User: The target is the bacterial damage-inducible protein DinB, possibly a single domain of it, and the binder is a 72-residue minibinder.

Target: MNTIEHLRQLFAYNDWANRRIIKALKENKSEKAQKILAHLLITENEYFERLYGKDSTGFDFWQDLPLEECEKLARETAESYEKLLRRVEKEVELGVTVQYKTSEGVAYENTFRELLTHVLFHSSIHRGNIVLKMREEGFAPPKIDYIIYLRETKYLVSC

Starting binder: GLEQQIQDLQRSIARFTANLIEDIRIYNAGDGKSAKSRYNRRFTSNHIKFLIFFITDLSARLAAALAERAAQ

Co-folded model of the target and the binder:
Amino acid sequence: MNTIEHLRQLFAYNDWANRRIIKALKENKSEKAQKILAHLLITENEYFERLYGKDSTGFDFWQDLPLEECEKLARETAESYEKLLRRVEKEVELGVTVQYKTSEGVAYENTFRELLTHVLFHSSIHRGNIVLKMREEGFAPPKIDYIIYLRETKYLVSC
Amino acid sequence: GLEQQIQDLQRSIARFTANLIEDIRIYNAGDGKSAKSRYNRRFTSNHIKFLIFFITDLSARLAAALAERAAQ
Repeated sequence: MNTIEHLRQLFAYNDWANRRIIKALKENKSEKAQKILAHLLITENEYFERLYGKDSTGFDFWQDLPLEECEKLARETAESYEKLLRRVEKEVELGVTVQYKTSEGVAYENTFRELLTHVLFHSSIHRGNIVLKMREEGFAPPKIDYIIYLRETKYLVSC
Repeated sequence: GLEQQIQDLQRSIARFTANLIEDIRIYNAGDGKSAKSRYNRRFTSNHIKFLIFFITDLSARLAAALAERAAQ
């Protein structure tokens, strides 16, 4: 599996994990976990827009979103990344640099690969925070390990 | 090497340019009146912005690689 195919798989996993968390929060409401989920999804969408140089100065990454809006945002953002990644075919394309400004107005430059990778790590960190909040509130959190995703989808991919 | 890098850049730019032309056609074909049409236009608009940015960066890198080859 080449690097582009691997990135597509990792973003498919990312969407699968987010959907499991959304389902769990529909079954057991948690305002604290939902606020972290909103941050996670808003950040995924804002980083998608950073891929073409968005100025994020003053952007609020901690907005409140109803769970229904989280579900819509998760679907739309996952589609955006999936469609974008279908157009990337060569490793040289991952080296394209992006200039952007953070919410503090500070300018940075990163590659397309670095920004995509950051989204995956950042979302995984916050899914861990959500799992912790669910446990603290007495809920059984969903299983969202990458290896569990692979076990569930291997037969569908290998056909 | 440098020749493979130039070929890869040229192929990527050509592919992204073709994608850009098609996305502009798709964007212009929508009317923006339904919720689905507005959603599709937003996706296409974001992809157009991305393609312009990618083509610009890859074209600058191609120019640098061509200059390097000419200096050999």

What is the site like?

Advisor: It is mostly helical, with loop residues and a short strand. The target's Phe48, Leu51, Tyr52, Leu84, Val96 and Phe112 offer hydrophobic surface, while its Lys83, Arg87, Glu89 and Glu93 supply charges. All structures and binding outcomes here are computed rather than measured.

User: Take the best binder so far as the incumbent, and make each variant from it. Is Phe50Lys an upgrade or a downgrade?

Advisor: A predicted downgrade. Binder Phe50 rests against target Leu84 and Phe112, and the lysine variant has no reliable pose. Burying a charge among those hydrophobic residues is probably costly.

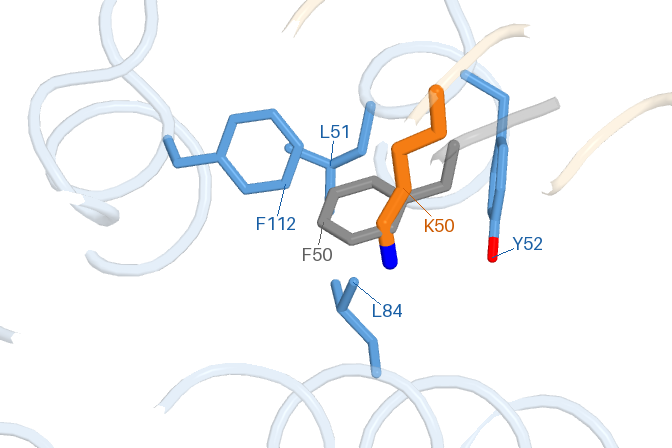
Phe50Lys near target Leu84 and Phe112, with the old side chain gray, the new one orange and target residues blue. In every panel, a dashed line is a polar contact in that particular model; the text follows the consensus of the predictions, so the two can differ.

User: What's the binding verdict on Asp23Tyr with Asp57Tyr?

Advisor: Unfavorable: far weaker predicted binding. In the incumbent, Asp23 forms a salt bridge with target Arg87, and Asp57 touches target Val96 and hydrogen-bonds to Thr97. The variant cannot be placed confidently. Lost charge or added bulk at either position could be responsible.

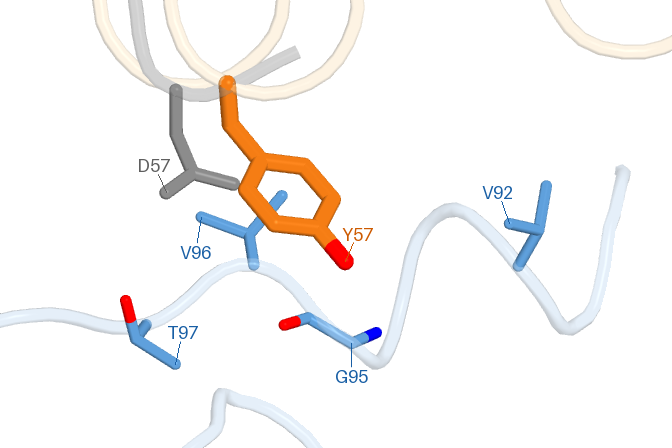
Asp57Tyr near target Val96 and Thr97.

User: Is Phe16Arg with Arg61Ser tolerated without loss of affinity?

Advisor: No, predicted affinity falls sharply. Binder Phe16 lies against target Glu93, and binder Arg61 hydrogen-bonds to the target's Val92 backbone. Removing the ring and shortening the donor may undo both, but no dependable structure is available to show it.

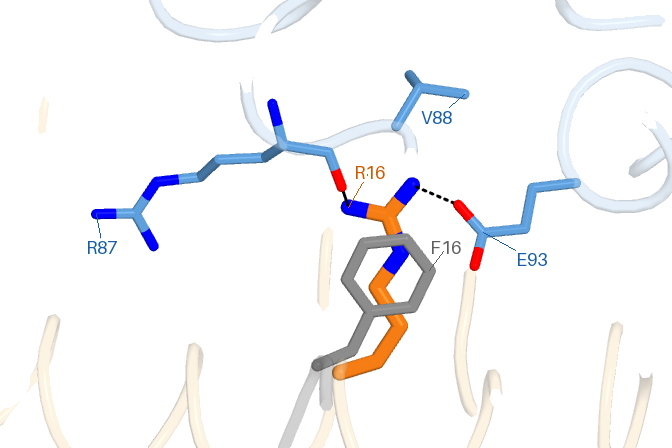
Phe16Arg near target Arg87 and Glu93.

User: Where does Phe43Tyr stand relative to the incumbent?

Advisor: Behind it in predicted binding. Binder Phe43 covers target Glu76, Glu79 and Ser80. The extra hydroxyl may fit poorly there, though the variant's pose is uncertain.

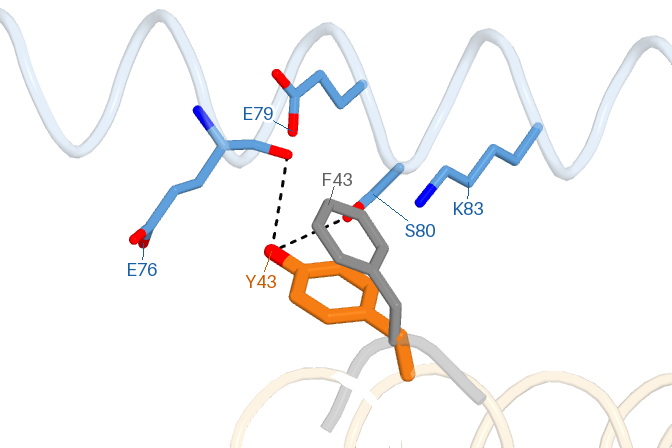
Phe43Tyr near target Glu76, Glu79 and Ser80.

User: Is Asn19Asp an upgrade or a downgrade?

Advisor: Neither; a predicted sideways move, so it is not kept. Binder Asn19 only grazes target Arg87. Aspartate makes fuller contact, but no salt bridge appears despite the opposite charges.

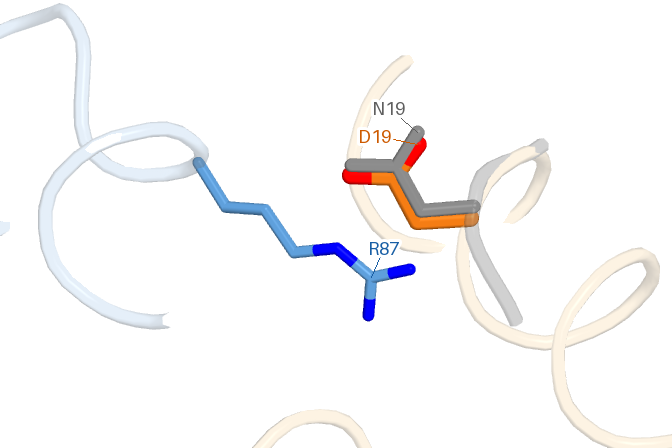
Asn19Asp beside target Arg87.

User: What's the verdict on Phe50Ile?

Advisor: Favorable: far stronger predicted binding, making this the incumbent. Where phenylalanine meets target Leu84 and Phe112, isoleucine meets Phe48, Leu51, Tyr52 and Phe112. A compact, branched hydrocarbon seems to suit this patch better than a ring or a charge. Binder Asp23 also gains a salt bridge with target Lys83, although some contacts with target Val96 and Thr97 disappear.

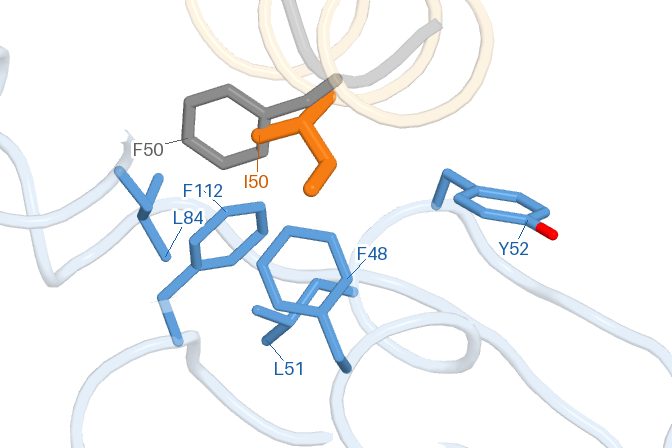
Phe50Ile among target Phe48, Leu51, Tyr52, Leu84 and Phe112.

User: Is Phe16His with Phe43Ser tolerated?

Advisor: No, modelled affinity is lost. Binder His16 stays against target Glu93 and adds a hydrogen bond. Binder Ser43, however, only brushes target Ser80, where phenylalanine spans Glu79, Ser80 and Lys83, and binder Arg15 loses its salt bridge to target Glu89. Reduced packing is a plausible cause, but either substitution may contribute.

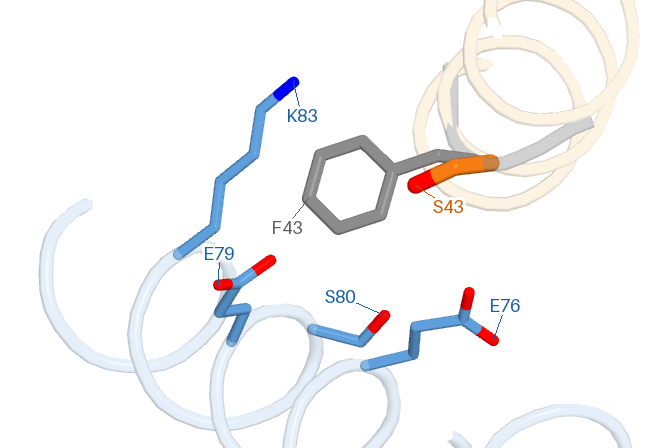
Phe43Ser near target Glu79, Ser80 and Lys83.

User: Where does Phe16Leu stand?

Advisor: Far behind the incumbent in computed binding. Both side chains lie against target Glu93, so the contacts do not explain the drop. The ring's flat shape may matter.

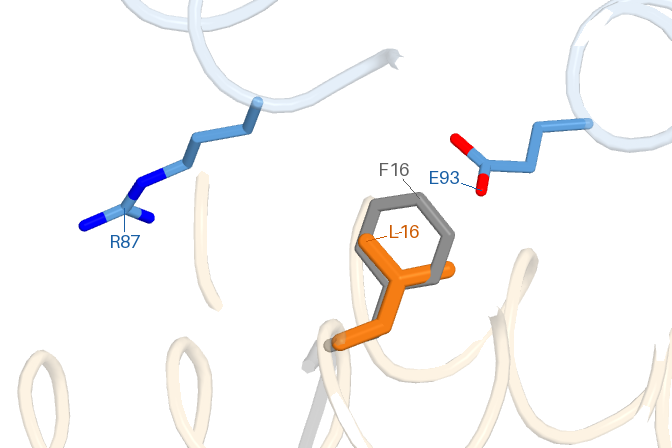
Phe16Leu near target Arg87 and Glu93.

User: Is Arg15Lys an upgrade or a downgrade?

Advisor: An expected downgrade. Lysine keeps the salt bridges to target Glu89 and Glu93 and the hydrogen bond to the Arg87 backbone. Elsewhere, binder Arg61 loses its bond to target Val92 while other packing is gained, leaving the cause unclear.

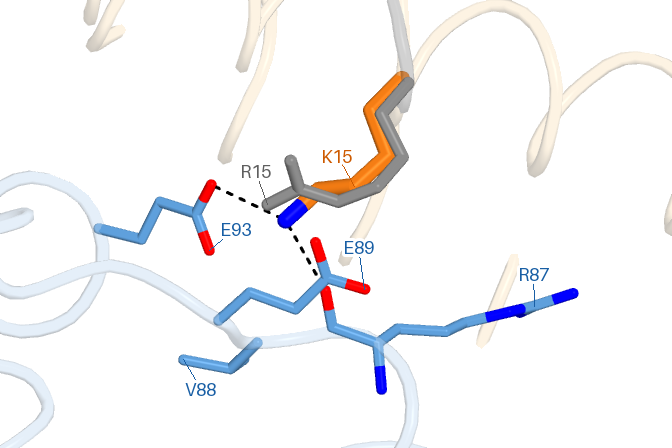
Arg15Lys near target Arg87, Glu89 and Glu93.

User: What's the verdict on Asn19Tyr with Phe54Met?

Advisor: Favorable: stronger modelled binding, and both carry forward. Binder Tyr19 keeps the contact with target Arg87, which gains a salt bridge from binder Glu22. Binder Met54 touches only target Phe112, giving up Leu84, Val88 and Val96. A ring can lie well along arginine, and flexible methionine may ease the fit, but their effects cannot be separated.

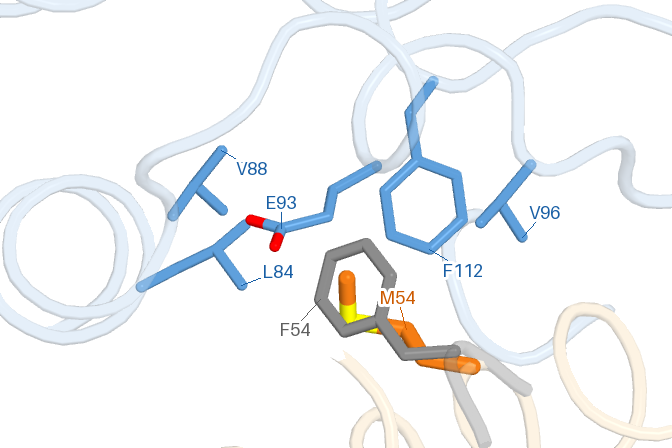
Phe54Met near target Leu84, Val88, Val96 and Phe112.

User: Is Phe53Val with Arg61Lys tolerated?

Advisor: Yes, and predicted affinity even improves, so this becomes the incumbent. Binder Val53 keeps target Val98 and Phe112 and trades Val96 and Thr97 for Tyr52. Binder Lys61 preserves arginine's hydrogen bond to the target's Gly95 backbone. Binder Lys49 and Asp57 gain hydrogen bonds to target Tyr52 and Thr97, respectively. Smaller side chains may let the second helix settle, though neither substitution is tested alone.

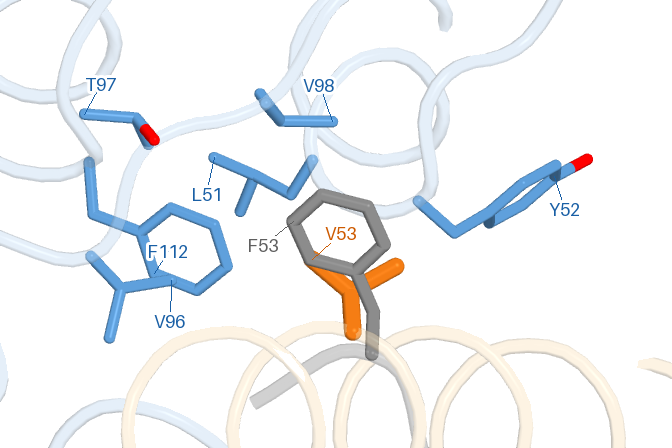
Phe53Val near target Tyr52, Val98 and Phe112.

User: Where does Tyr19Phe stand?

Advisor: Level with the incumbent in predicted binding, so tyrosine stays. Both rings rest on target Arg87, suggesting that the hydroxyl adds little.

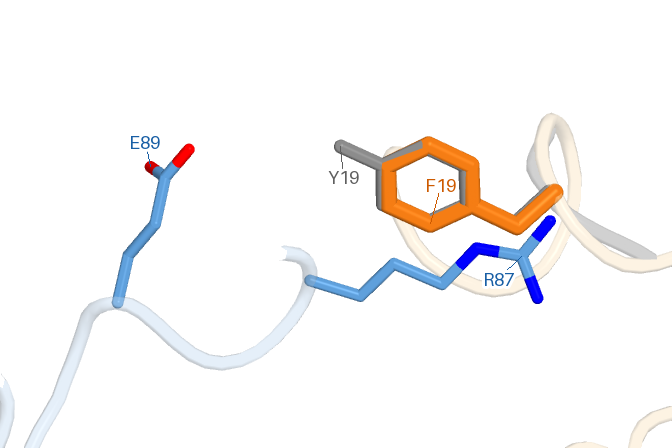
Tyr19Phe near target Arg87 and Glu89.

User: On this incumbent, is Arg15Lys an upgrade or a downgrade?

Advisor: Neither; a computed sideways move, and arginine stays. Lysine again keeps the salt bridges to target Glu89 and Glu93. Given the earlier result, its cost apparently depends on the rest of the binder.

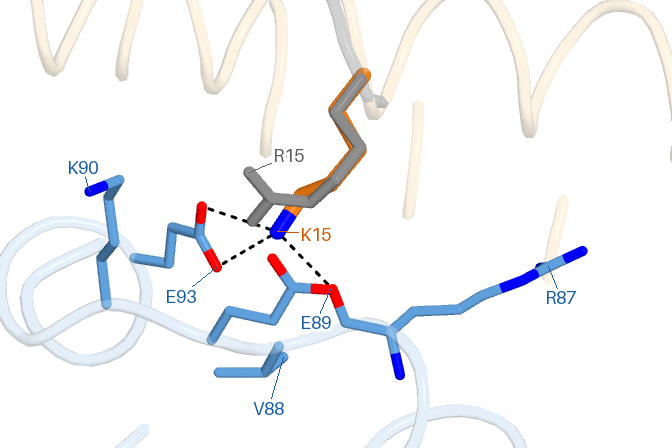
Arg15Lys beside target Arg87, Glu89 and Glu93.

User: What's the verdict on Phe16Leu with His47Asp?

Advisor: Unfavorable: weaker predicted binding. Binder Asp47 forms a salt bridge with target Lys83 but gives up histidine's contacts with Phe48, Ser80 and Leu84. Binder Phe43 also exchanges its partners for target Glu76. Binder Leu16 still touches target Glu93, but that substitution hurts alone in an earlier variant, so His47Asp cannot be singled out.

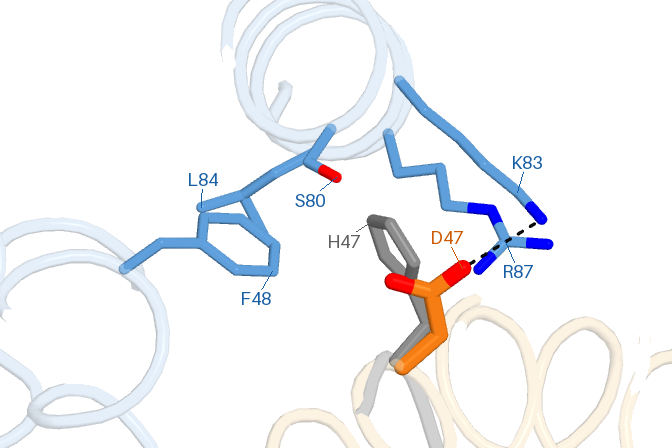
His47Asp near target Phe48, Ser80, Lys83 and Leu84.

User: Is Asp57Asn tolerated?

Advisor: Yes, with predicted affinity about unchanged, so the incumbent stays. Asparagine keeps the contact with target Val96 and the hydrogen bonds to Thr97's backbone and side chain. Hydrogen bonding seems more important here than charge.

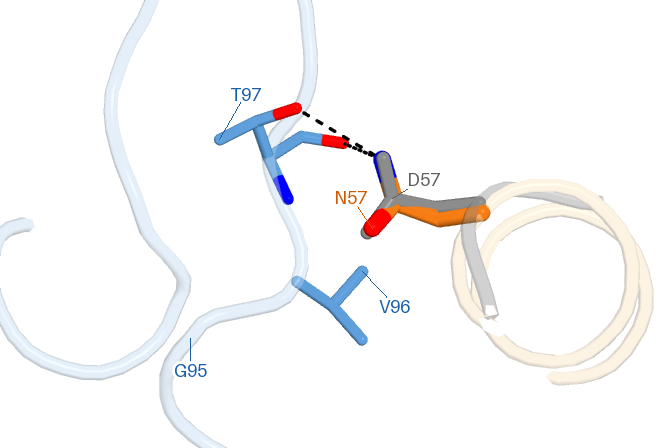
Asp57Asn near target Val96 and Thr97.

User: Where does Tyr39His with Leu58Val stand?

Advisor: Level in modelled binding, and neither is kept. Binder His39 still touches target Glu76 but loses tyrosine's hydrogen bond to Glu79, while the shorter binder Val58 scarcely reaches target Val96. Those weakened interactions appear to contribute little.

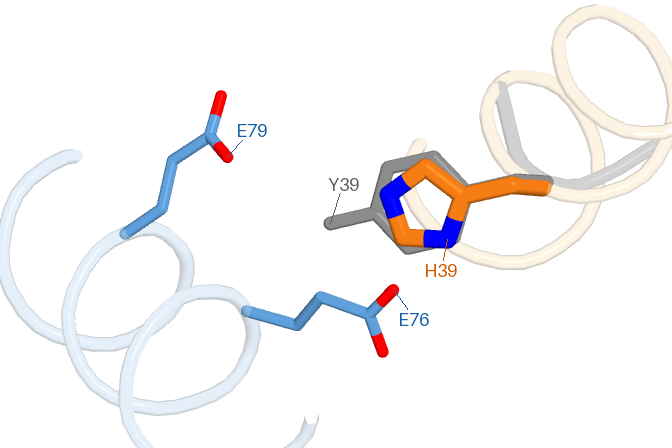
Tyr39His near target Glu76 and Glu79.

User: Is His47Gln an upgrade or a downgrade?

Advisor: Neither; predicted binding holds, and histidine stays. Glutamine loses target Phe48 and Leu84, keeps Lys83 and hydrogen-bonds to the Ser80 backbone. That bond, and a new contact between binder Ile50 and target Leu84, may compensate.

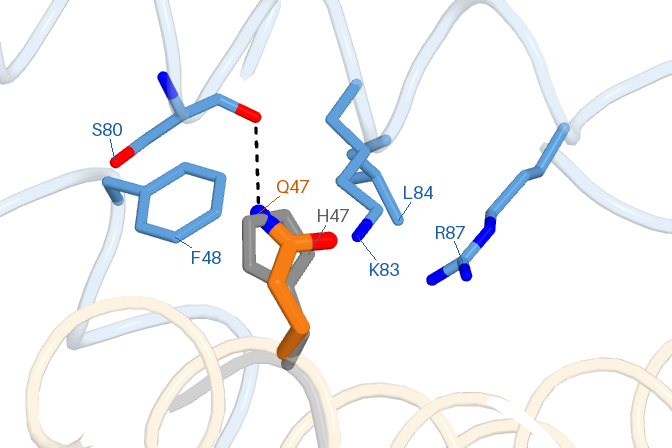
His47Gln near target Phe48, Ser80, Lys83 and Leu84.

User: Which design is best overall?

Advisor: The one carrying Asn19Tyr, Phe50Ile, Phe53Val, Phe54Met and Arg61Lys. It has a confidently modelled interface and is predicted to bind far better than the start.

Its sequence: GLEQQIQDLQRSIARFTAYLIEDIRIYNAGDGKSAKSRYNRRFTSNHIKILIVMITDLSAKLAAALAERAAQ

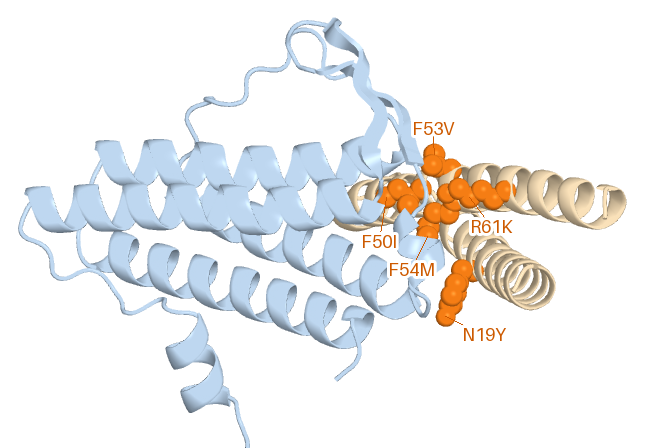
The final complex, with the target pale blue, the binder pale orange and side chains that differ from the start as orange spheres.

User: What does this target want from a binder?

Advisor: On the binder's second helix, the predictions favor compact or flexible hydrophobic side chains around target Phe112. Binder Ile50 has the clearest support, while Val53 and Met54 each improve the design only as part of a pair. That helix also suits phenylalanine at 43, histidine or glutamine at 47, and aspartate or asparagine at 57 to hydrogen-bond with target Thr97.

On the first helix, they favor phenylalanine at 16 and a positive charge at 15 facing target Glu89 and Glu93, with arginine the safer choice. Tyrosine or phenylalanine at 19 suits target Arg87, and aspartate at 23 pairs with target Lys83 and Arg87.

In the binder, the predictions argue against lysine at 50, leucine at 16 and tyrosine at 43, along with tyrosines at both 23 and 57. Every variant that replaces binder Phe16 fares worse, even when the new side chain keeps its contact.